The target is an ACT domain-containing protein from Alphaproteobacteria. Its binding site lies mainly across a set of beta strands, with a helix and a loop at the margins.

Target sequence: MRAERLTPSTASVCSVETPSPVACFSIQADADPSVMPRVLELFAKRGMIPLRWHADLGGRRRDELTIDLQVDGLDRSKAEQIANAIRQMVAVVNVLTSEKSYA

The starting design is a 92-residue minibinder: RKHKREYSRAELREIVRRLVVEINALIAAIERSDIPRKERFLRQLRFIREFLQENGANEASLNRLLKVLGGIPPSLAAAVGRVEAVIDEVLQ

Co-folded model of the target and the binder:
Amino acid sequence: MRAERLTPSTASVCSVETPSPVACFSIQADADPSVMPRVLELFAKRGMIPLRWHADLGGRRRDELTIDLQVDGLDRSKAEQIANAIRQMVAVVNVLTSEKSYA
Amino acid sequence: RKHKREYSRAELREIVRRLVVEINALIAAIERSDIPRKERFLRQLRFIREFLQENGANEASLNRLLKVLGGIPPSLAAAVGRVEAVIDEVLQ
């Protein structure tokens, strides 16, 4: 599938005026049925509903779960705190965060 | 703190290209090795490489890459060091 239109992060500031940018989480995990409910619980217990949730089983062995989710209302510091919580899950291989600007 | 160099969009794409070259070299070195947790390192590095190619580099992703690199055994220090050198150029 074609990549989303994301602006690469630069040393220069990319946005100002608008509300907090949308926090994007790219999650790589083992294909374990417990991962998706547990990730969602981390947001639910904070009263958050992801704006977008996309999950794929990938790899030739169908042993890789990737989750791309977007959440409104998180600053960078809070997004990294949640990313660290996700990283504590044994099935989670990696978590990367980015920001997406909407007008 | 020191002021940070501002990079153009083209400069950032070139940095990502250079970073991907070194990550590919590290992946190849790991594939030839018998280090513990080999498959986990490969999965992590491939995922980060794809992220950088699709999203570009940001400070969080480069710090994450440094953490992954720190866990790779010293037998691969030369290949790890080449990735680190590109990262240090950006993060300073």
């Amino acid at each position: 599938m074609r990549a989303e239109r994301l602006t690469p992060s630069t040393a220069s500031v990319c946005s100002v005026e608008t509300p907090s940018p949308v926090a994007c989480f790219s999650i790589q995990a083992d294909a374990d049925p417990s991962v998706m409910p547990r990730v969602l619980e981390l947001f639910a217990k904070r009263g958050m509903i992801p704006l977008r949730w996309h999950a794929d089983l990938g790899g030739r062995r169908r042993d890789e779960l990737t989750i791309d989710l977007q959440v409104d209302g998180l600053d960078r510091s809070k997004a990294e705190q949640i990313a660290n919580a996700i990283r504590q899950m044994v099935a989670v291989v990696n978590v990367l965060t980015s920001e997406k600007s909407y007008a | 703190r020191k002021h940070k160099r501002e990079y153009s969009r083209a400069e950032l794409r070139e940095i990502v290209r250079r970073l991907v070259v070194e990550i590919n070299a590290l992946i190849a070195a790991i594939e030839r090795s018998d280090i513990p947790r080999k498959e986990r390192f490969l999965r992590q590095l491939r995922f980060i490489r794809e992220f950088l190619q699709e999203n570009g580099a940001n400070e969080a992703s480069l710090n994450r890459l440094l953490k992954v690199l720190g866990g790779i055994p010293p037998s691969l220090a030369a290949a790890v060091g080449r990735v680190e050198a590109v990262i240090d150029e950006v993060l300073q």

The binder meets the site with its second and third helices and the loop between them. Every structure and binding effect described here is predicted by computation, and none is measured. Each step is compared with the parent sequence, the best design up to that point. Substitutions always refer to the binder.

## Step 1: L12->T + Q44->Y

L12->T + Q44->Y scores far below the parent sequence and is dropped. Binder Q44, in helix 2, rests against target V93 and hydrogen-bonds to its backbone, while L12, in helix 1, has no lasting target contact. The variant cannot be placed reliably on the target. Tyrosine may fit poorly, or threonine may weaken the binder's fold, but the two effects cannot be separated.

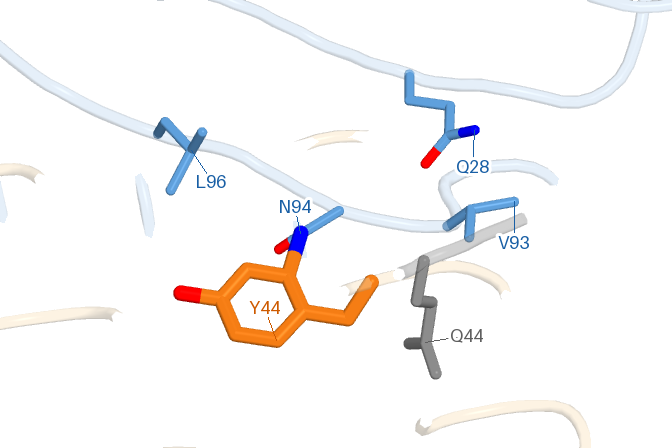
Q44->Y near target Q28, V93, N94 and L96, with the old side chain gray, the new one orange and target residues blue. Dashes in these pictures mark polar contacts in a single prediction; the text goes by what most predictions agree on, which may be fewer bonds.

## Step 2: F47->M

With F47->M, the design scores far below the parent, which is retained. Binder F47 extends from helix 2 across target S26, I27, Q28, N94 and L96. Methionine yields no dependable model of the complex. It is also hydrophobic, but its flexible chain probably cannot cover these strands as a broad, flat ring does.

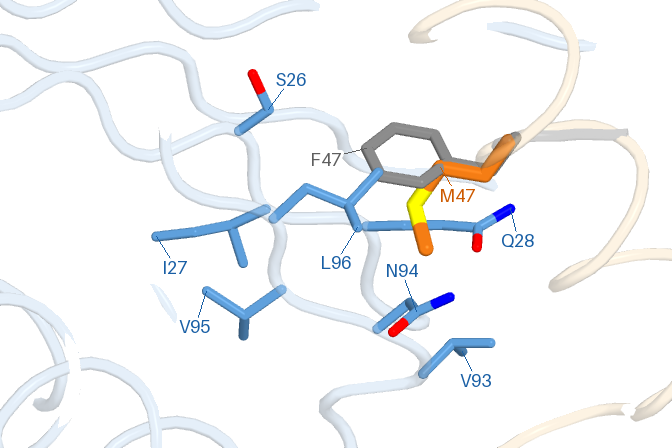
F47->M laid onto the parent's pose, among target S26, I27, Q28, N94 and L96.

## Step 3: E6->I + N55->W

The pair E6->I + N55->W scores far below the parent and is discarded. Neither binder E6, in a loop, nor N55, in helix 2, touches the target consistently, and the variant's placement is uncertain. The contacts do not explain this loss.

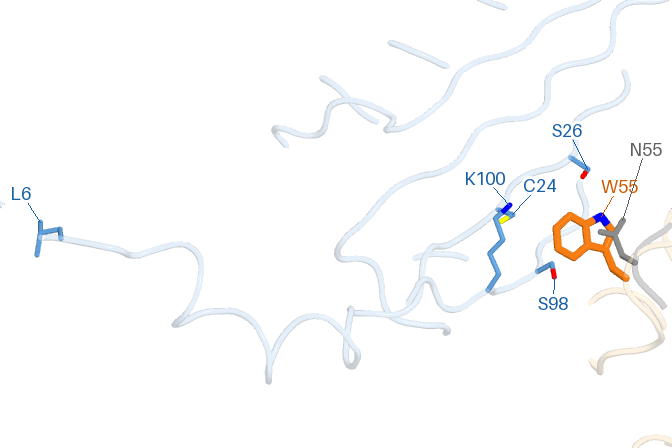
N55->W with target C24, S26, S98 and K100.

## Step 4: R64->E

R64->E scores above the parent and replaces it. The binder's arginine, in helix 3, lies against target R87 and L96 and hydrogen-bonds to N94, but it brings a positive charge close to that of R87. Glutamate still touches R87 and L96 and turns the repulsion into a salt bridge, the likely source of the gain.

The binder also shifts. Its R40 now meets target V93 and its I48 meets target N94, while its K67 approaches the like charge of target R87. Binder Q44 loses its hydrogen bond to the target backbone.

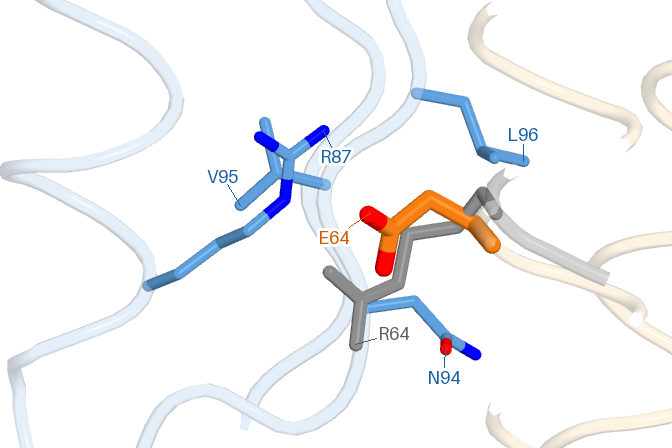
R64->E with target R87, N94, V95 and L96.

## Step 5: E39->T

E39->T scores level with the parent and is not adopted. Neither side chain at this helix 2 position makes a stable target contact, which probably explains the tolerance. The contact between binder I48 and target N94 disappears at no evident cost.

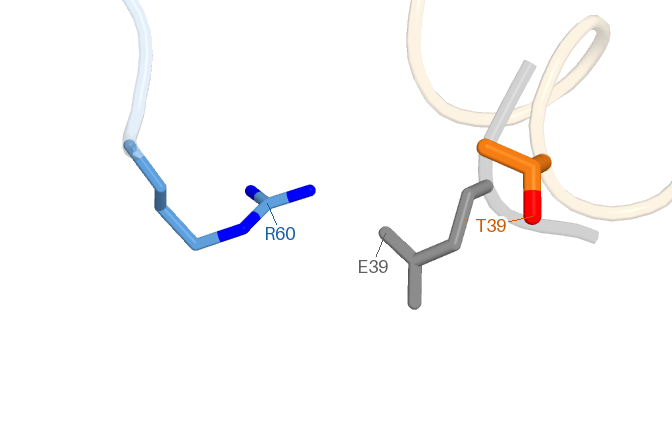
E39->T with target R60.

## Step 6: F47->Y + E64->D

Together, F47->Y + E64->D score far below the parent, so neither is kept. Binder F47 spans the target strands and binder E64 pairs with target R87, but no reliable arrangement emerges for their replacements. Tyrosine adds a hydroxyl that may be hard to bury, and aspartate, one carbon shorter than glutamate, may not reach its partner. Either could be responsible.

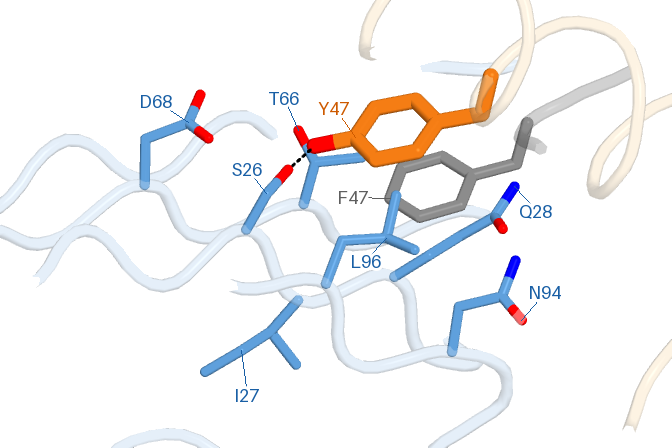
F47->Y among target S26, Q28, T66, D68, N94 and L96.

## Step 7: E39->D + F47->L

The variant E39->D + F47->L scores far below the parent and is set aside. Its position on the target is too uncertain to assign contacts. Binder E39 has no regular target partner and tolerates threonine, so suspicion falls on losing the F47 ring and its broad coverage of the strands, although leucine is not tested alone.

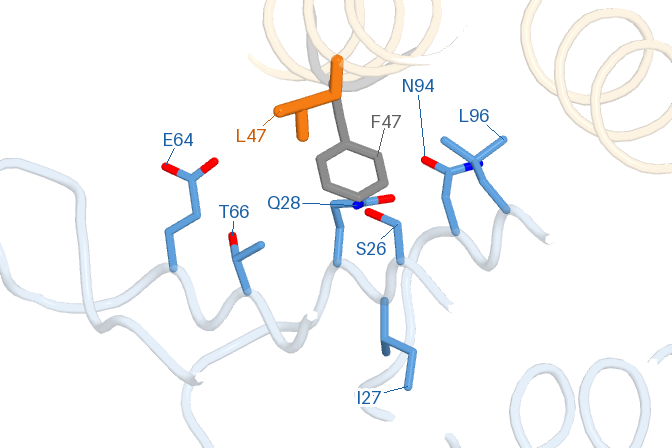
F47->L among target S26, I27, Q28, N94 and L96.

## Step 8: F51->W

F51->W scores about the same as the parent, which stays in place. Binder F51, in helix 2, lies over target S26, L96, T97 and S98. Tryptophan keeps L96 and S98 and, with a ring NH to offer, hydrogen-bonds to S26.

Elsewhere, binder E64 gains contact with target N94 and a hydrogen bond to the V95 backbone, but no longer nestles against R87. Binder F47 loses target I27. These gains and losses appear to cancel.

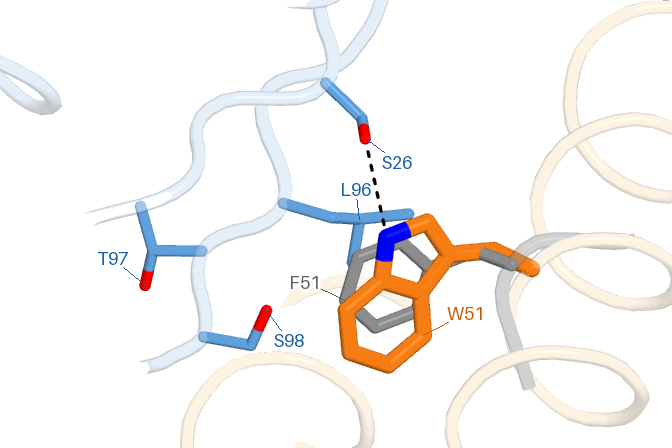
F51->W with target S26, L96, T97 and S98.

## Step 9: R49->K + F51->H

R49->K + F51->H scores below the parent and is not carried forward. Binder position 49 has no persistent target contact with either residue. Histidine at 51 retains only target L96 from the patch that phenylalanine covers. Binder N55 picks up target S98, while binder I48 loses target N94. The smaller, more polar ring is the likelier cause of the decline.

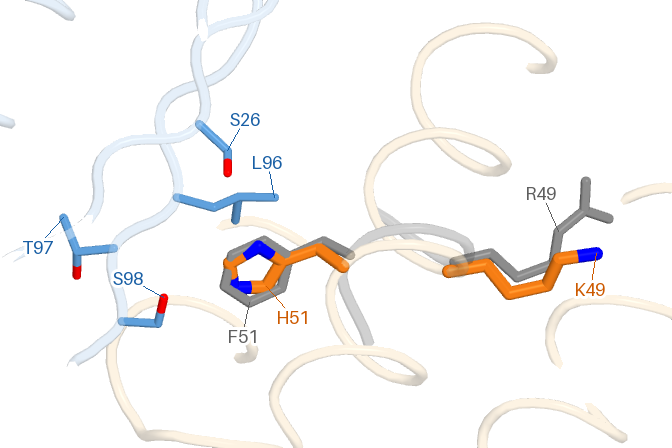
R49->K + F51->H with target S26, L96, T97 and S98.

## Step 10: F51->W + A60->S

Combining F51->W + A60->S gives a design that scores above the parent, and both substitutions are kept. Binder A60, in helix 3, only grazes target E80 and T97. Serine settles against T97 and hydrogen-bonds to both its side chain and its backbone. Tryptophan brings the same contact changes as in step 8.

Because F51->W alone is neutral, the gain can be assigned to serine, at least alongside W51. Its hydroxyl seems to satisfy nearby polar groups while adding little bulk.

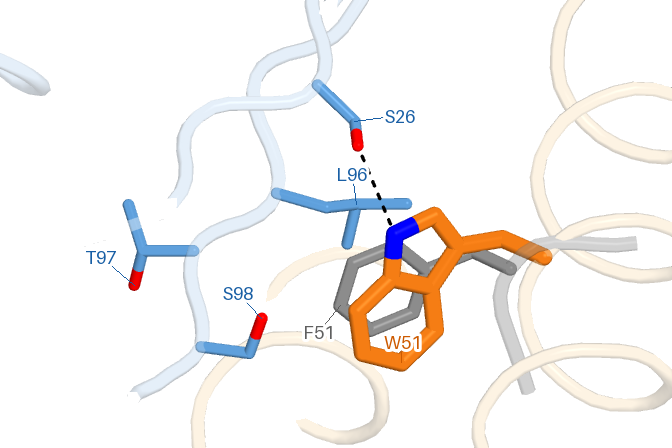
F51->W beside target S26, L96, T97 and S98.

## Step 11: H3->L + K67->R

H3->L + K67->R scores above the parent and becomes the new parent sequence. Binder position 3, in a loop, has no regular target contact before or after. At 67, in helix 3, arginine remains close to the like charge of target R87 but now also lies against it. Flat guanidinium groups can stack despite their charge, which may help here.

Binder Q44 regains its hydrogen bond to the target V93 backbone and adds a backbone hydrogen bond with N94, and binder E64 gains packing with target V95. The contacts point toward R67, though neither substitution is isolated.

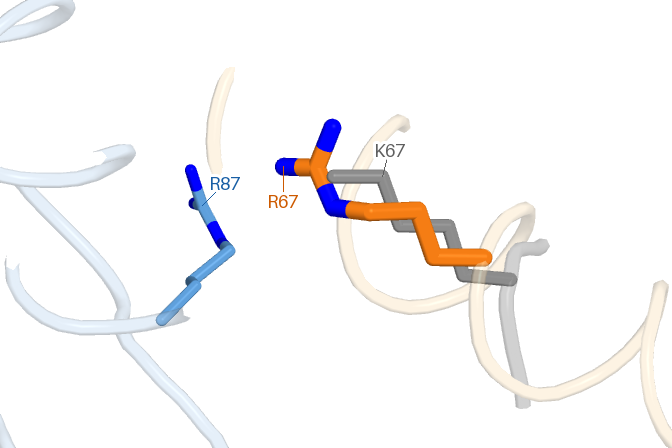
K67->R with target R87.

## Step 12: F47->L + E64->L

With F47->L + E64->L, the design scores far below the parent and is rejected. Binder L47 reaches only target Q28, giving up S26, N94 and L96. Binder L64 still touches target N94 and L96, but its nonpolar side chain can form neither the R87 salt bridge nor the hydrogen bond to the V95 backbone.

The changes spread: binder R43 and W51 lose their hydrogen bonds to target Q28 and S26, and binder R67 no longer rests on target R87. A new contact between binder R43 and target V93 evidently does not compensate.

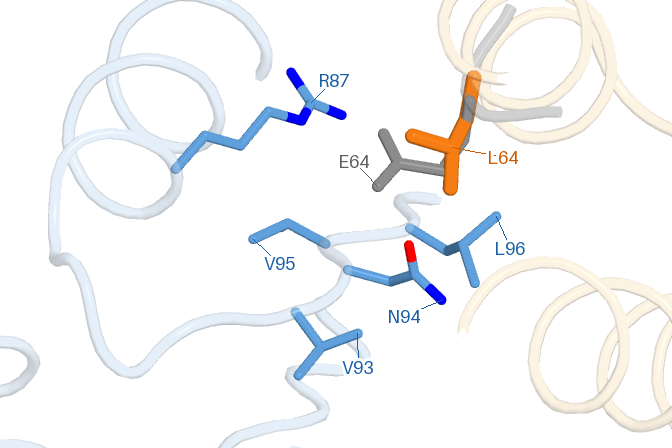
E64->L with target R87, N94, V95 and L96.

## Step 13: R40->M + Q44->L

R40->M + Q44->L scores far below the parent, which is unchanged. Binder R40 leans on target V93, whereas methionine finds no lasting partner. Leucine at 44 still touches V93, but the hydrogen bonds with target V93 and N94 are gone. Binder I48, S60 and E64 also lose some packing. The exposed backbone here probably needs a polar partner, though both substitutions may contribute.

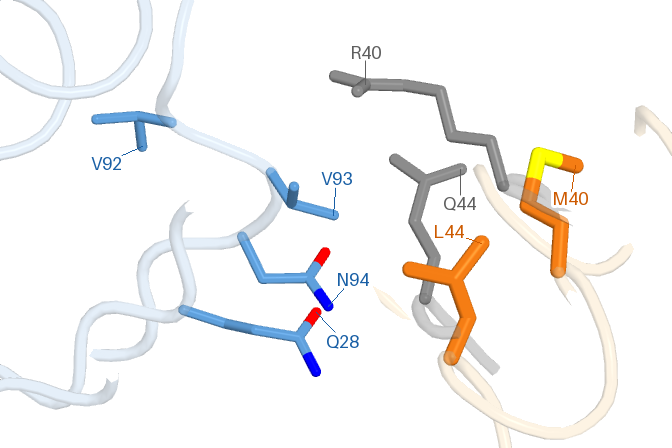
R40->M + Q44->L with target Q28, V92, V93 and N94.

## Step 14: N58->M

On its own, N58->M scores far below the parent and is dropped. From the loop between helices 2 and 3, binder N58 hydrogen-bonds to the backbone of target T97. Methionine lies against target S98 instead, and binder E64 loses its packing with target V95. A nonpolar contact appears to be a poor exchange for a well-placed amide.

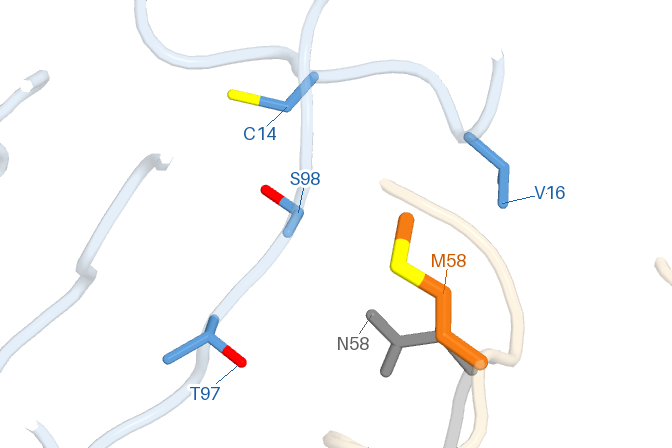
N58->M with target C14, V16, T97 and S98.

## Step 15: R43->L + F47->L

The combination R43->L + F47->L scores far below the parent and is not kept. Binder R43, in helix 2, forms salt bridges with the target's D30 and E64 and a backbone hydrogen bond with its Q28. Leucine trades these for contact with target V93. Binder L47 again touches only target Q28, and binder W51 loses its bond to target S26. Lost charge pairing and lost aromatic coverage probably both count.

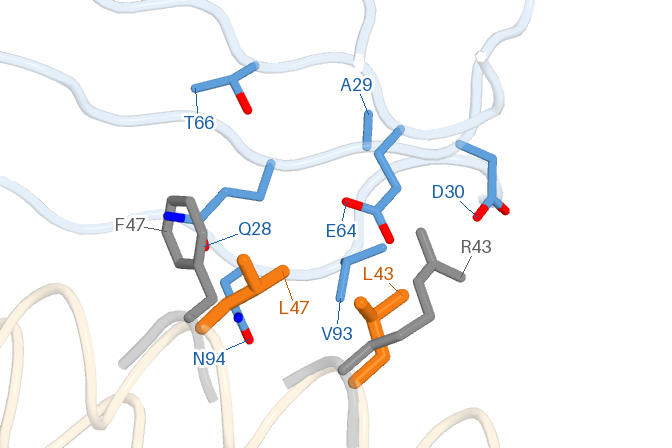
R43->L + F47->L with target Q28, D30, E64, V93 and N94.

## Step 16: R43->V

R43->V scores below the parent, so arginine stays. Short and uncharged, valine only brushes the target's Q28 and E64, and the salt bridges and hydrogen bond vanish. This single substitution suggests that the acidic patch prefers a long, positive side chain. The penalty is milder than in step 15, where F47 also changes.

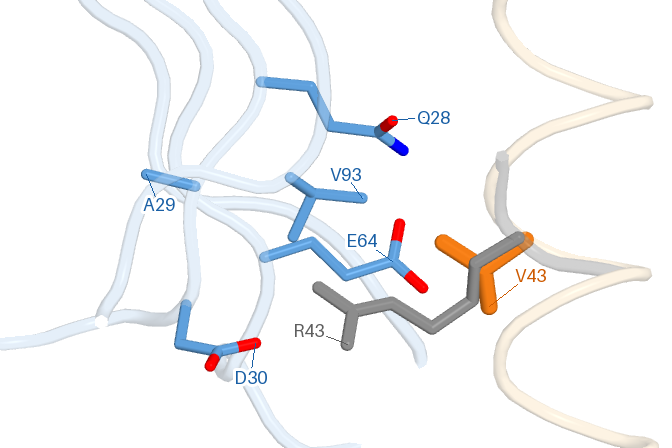
R43->V with target Q28, D30, E64 and V93.

## Step 17: F47->L + W51->S

F47->L + W51->S scores far below the parent and is discarded. Binder L47 leaves phenylalanine's patch and touches only target V93. Binder S51 loses tryptophan's contacts with target S26 and S98 and scarcely reaches L96. Hydrogen bonds from binder R43 to target Q28, and from binder N58 and S60 to target T97, are also lost. The two rings may therefore help hold the surrounding polar contacts in register.

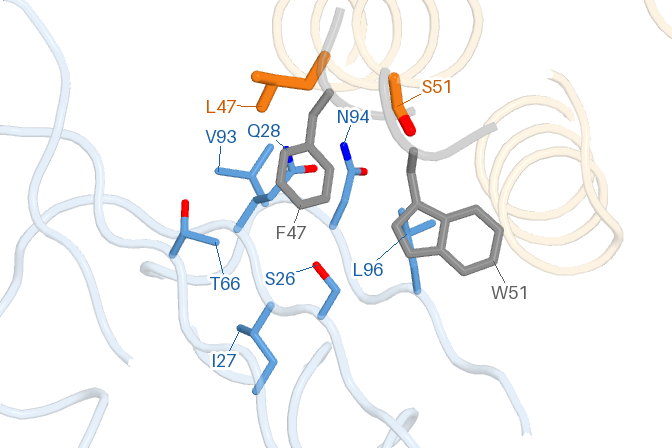
F47->L + W51->S with target S26, Q28, V93, N94 and L96.

## What this target wants

The best design is the step 11 variant, which scores far above the start and carries H3->L + F51->W + A60->S + R64->E + K67->R.

Final sequence: RKLKREYSRAELREIVRRLVVEINALIAAIERSDIPRKERFLRQLRFIREWLQENGANESSLNELLRVLGGIPPSLAAAVGRVEAVIDEVLQ

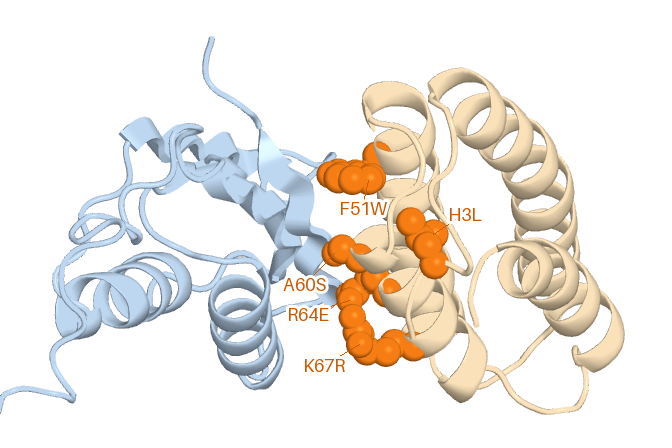
The final complex, with the target pale blue, the binder pale orange and side chains that differ from the start as orange spheres.

The predictions favor an aromatic center on binder helix 2. Phenylalanine at 47 covers target S26, Q28, N94 and L96, and every variant that replaces it scores far below its parent. Position 51 accepts phenylalanine or tryptophan over target S26, L96 and S98.

Around these rings, predicted binding benefits from polar residues along the target strand from V93 to T97: glutamine at binder position 44, asparagine at 58 and serine at 60. Complementary charges complete the interface, with binder R43 facing the target's D30 and E64, and binder E64 facing target R87. Arginine at binder position 67 may add useful packing, though that evidence is less direct.

The predictions argue against shrinking the aromatic side chains, placing a positive charge at binder position 64, or exchanging hydrogen-bonding and salt-bridging residues for hydrophobic ones, even when the replacement still touches the target.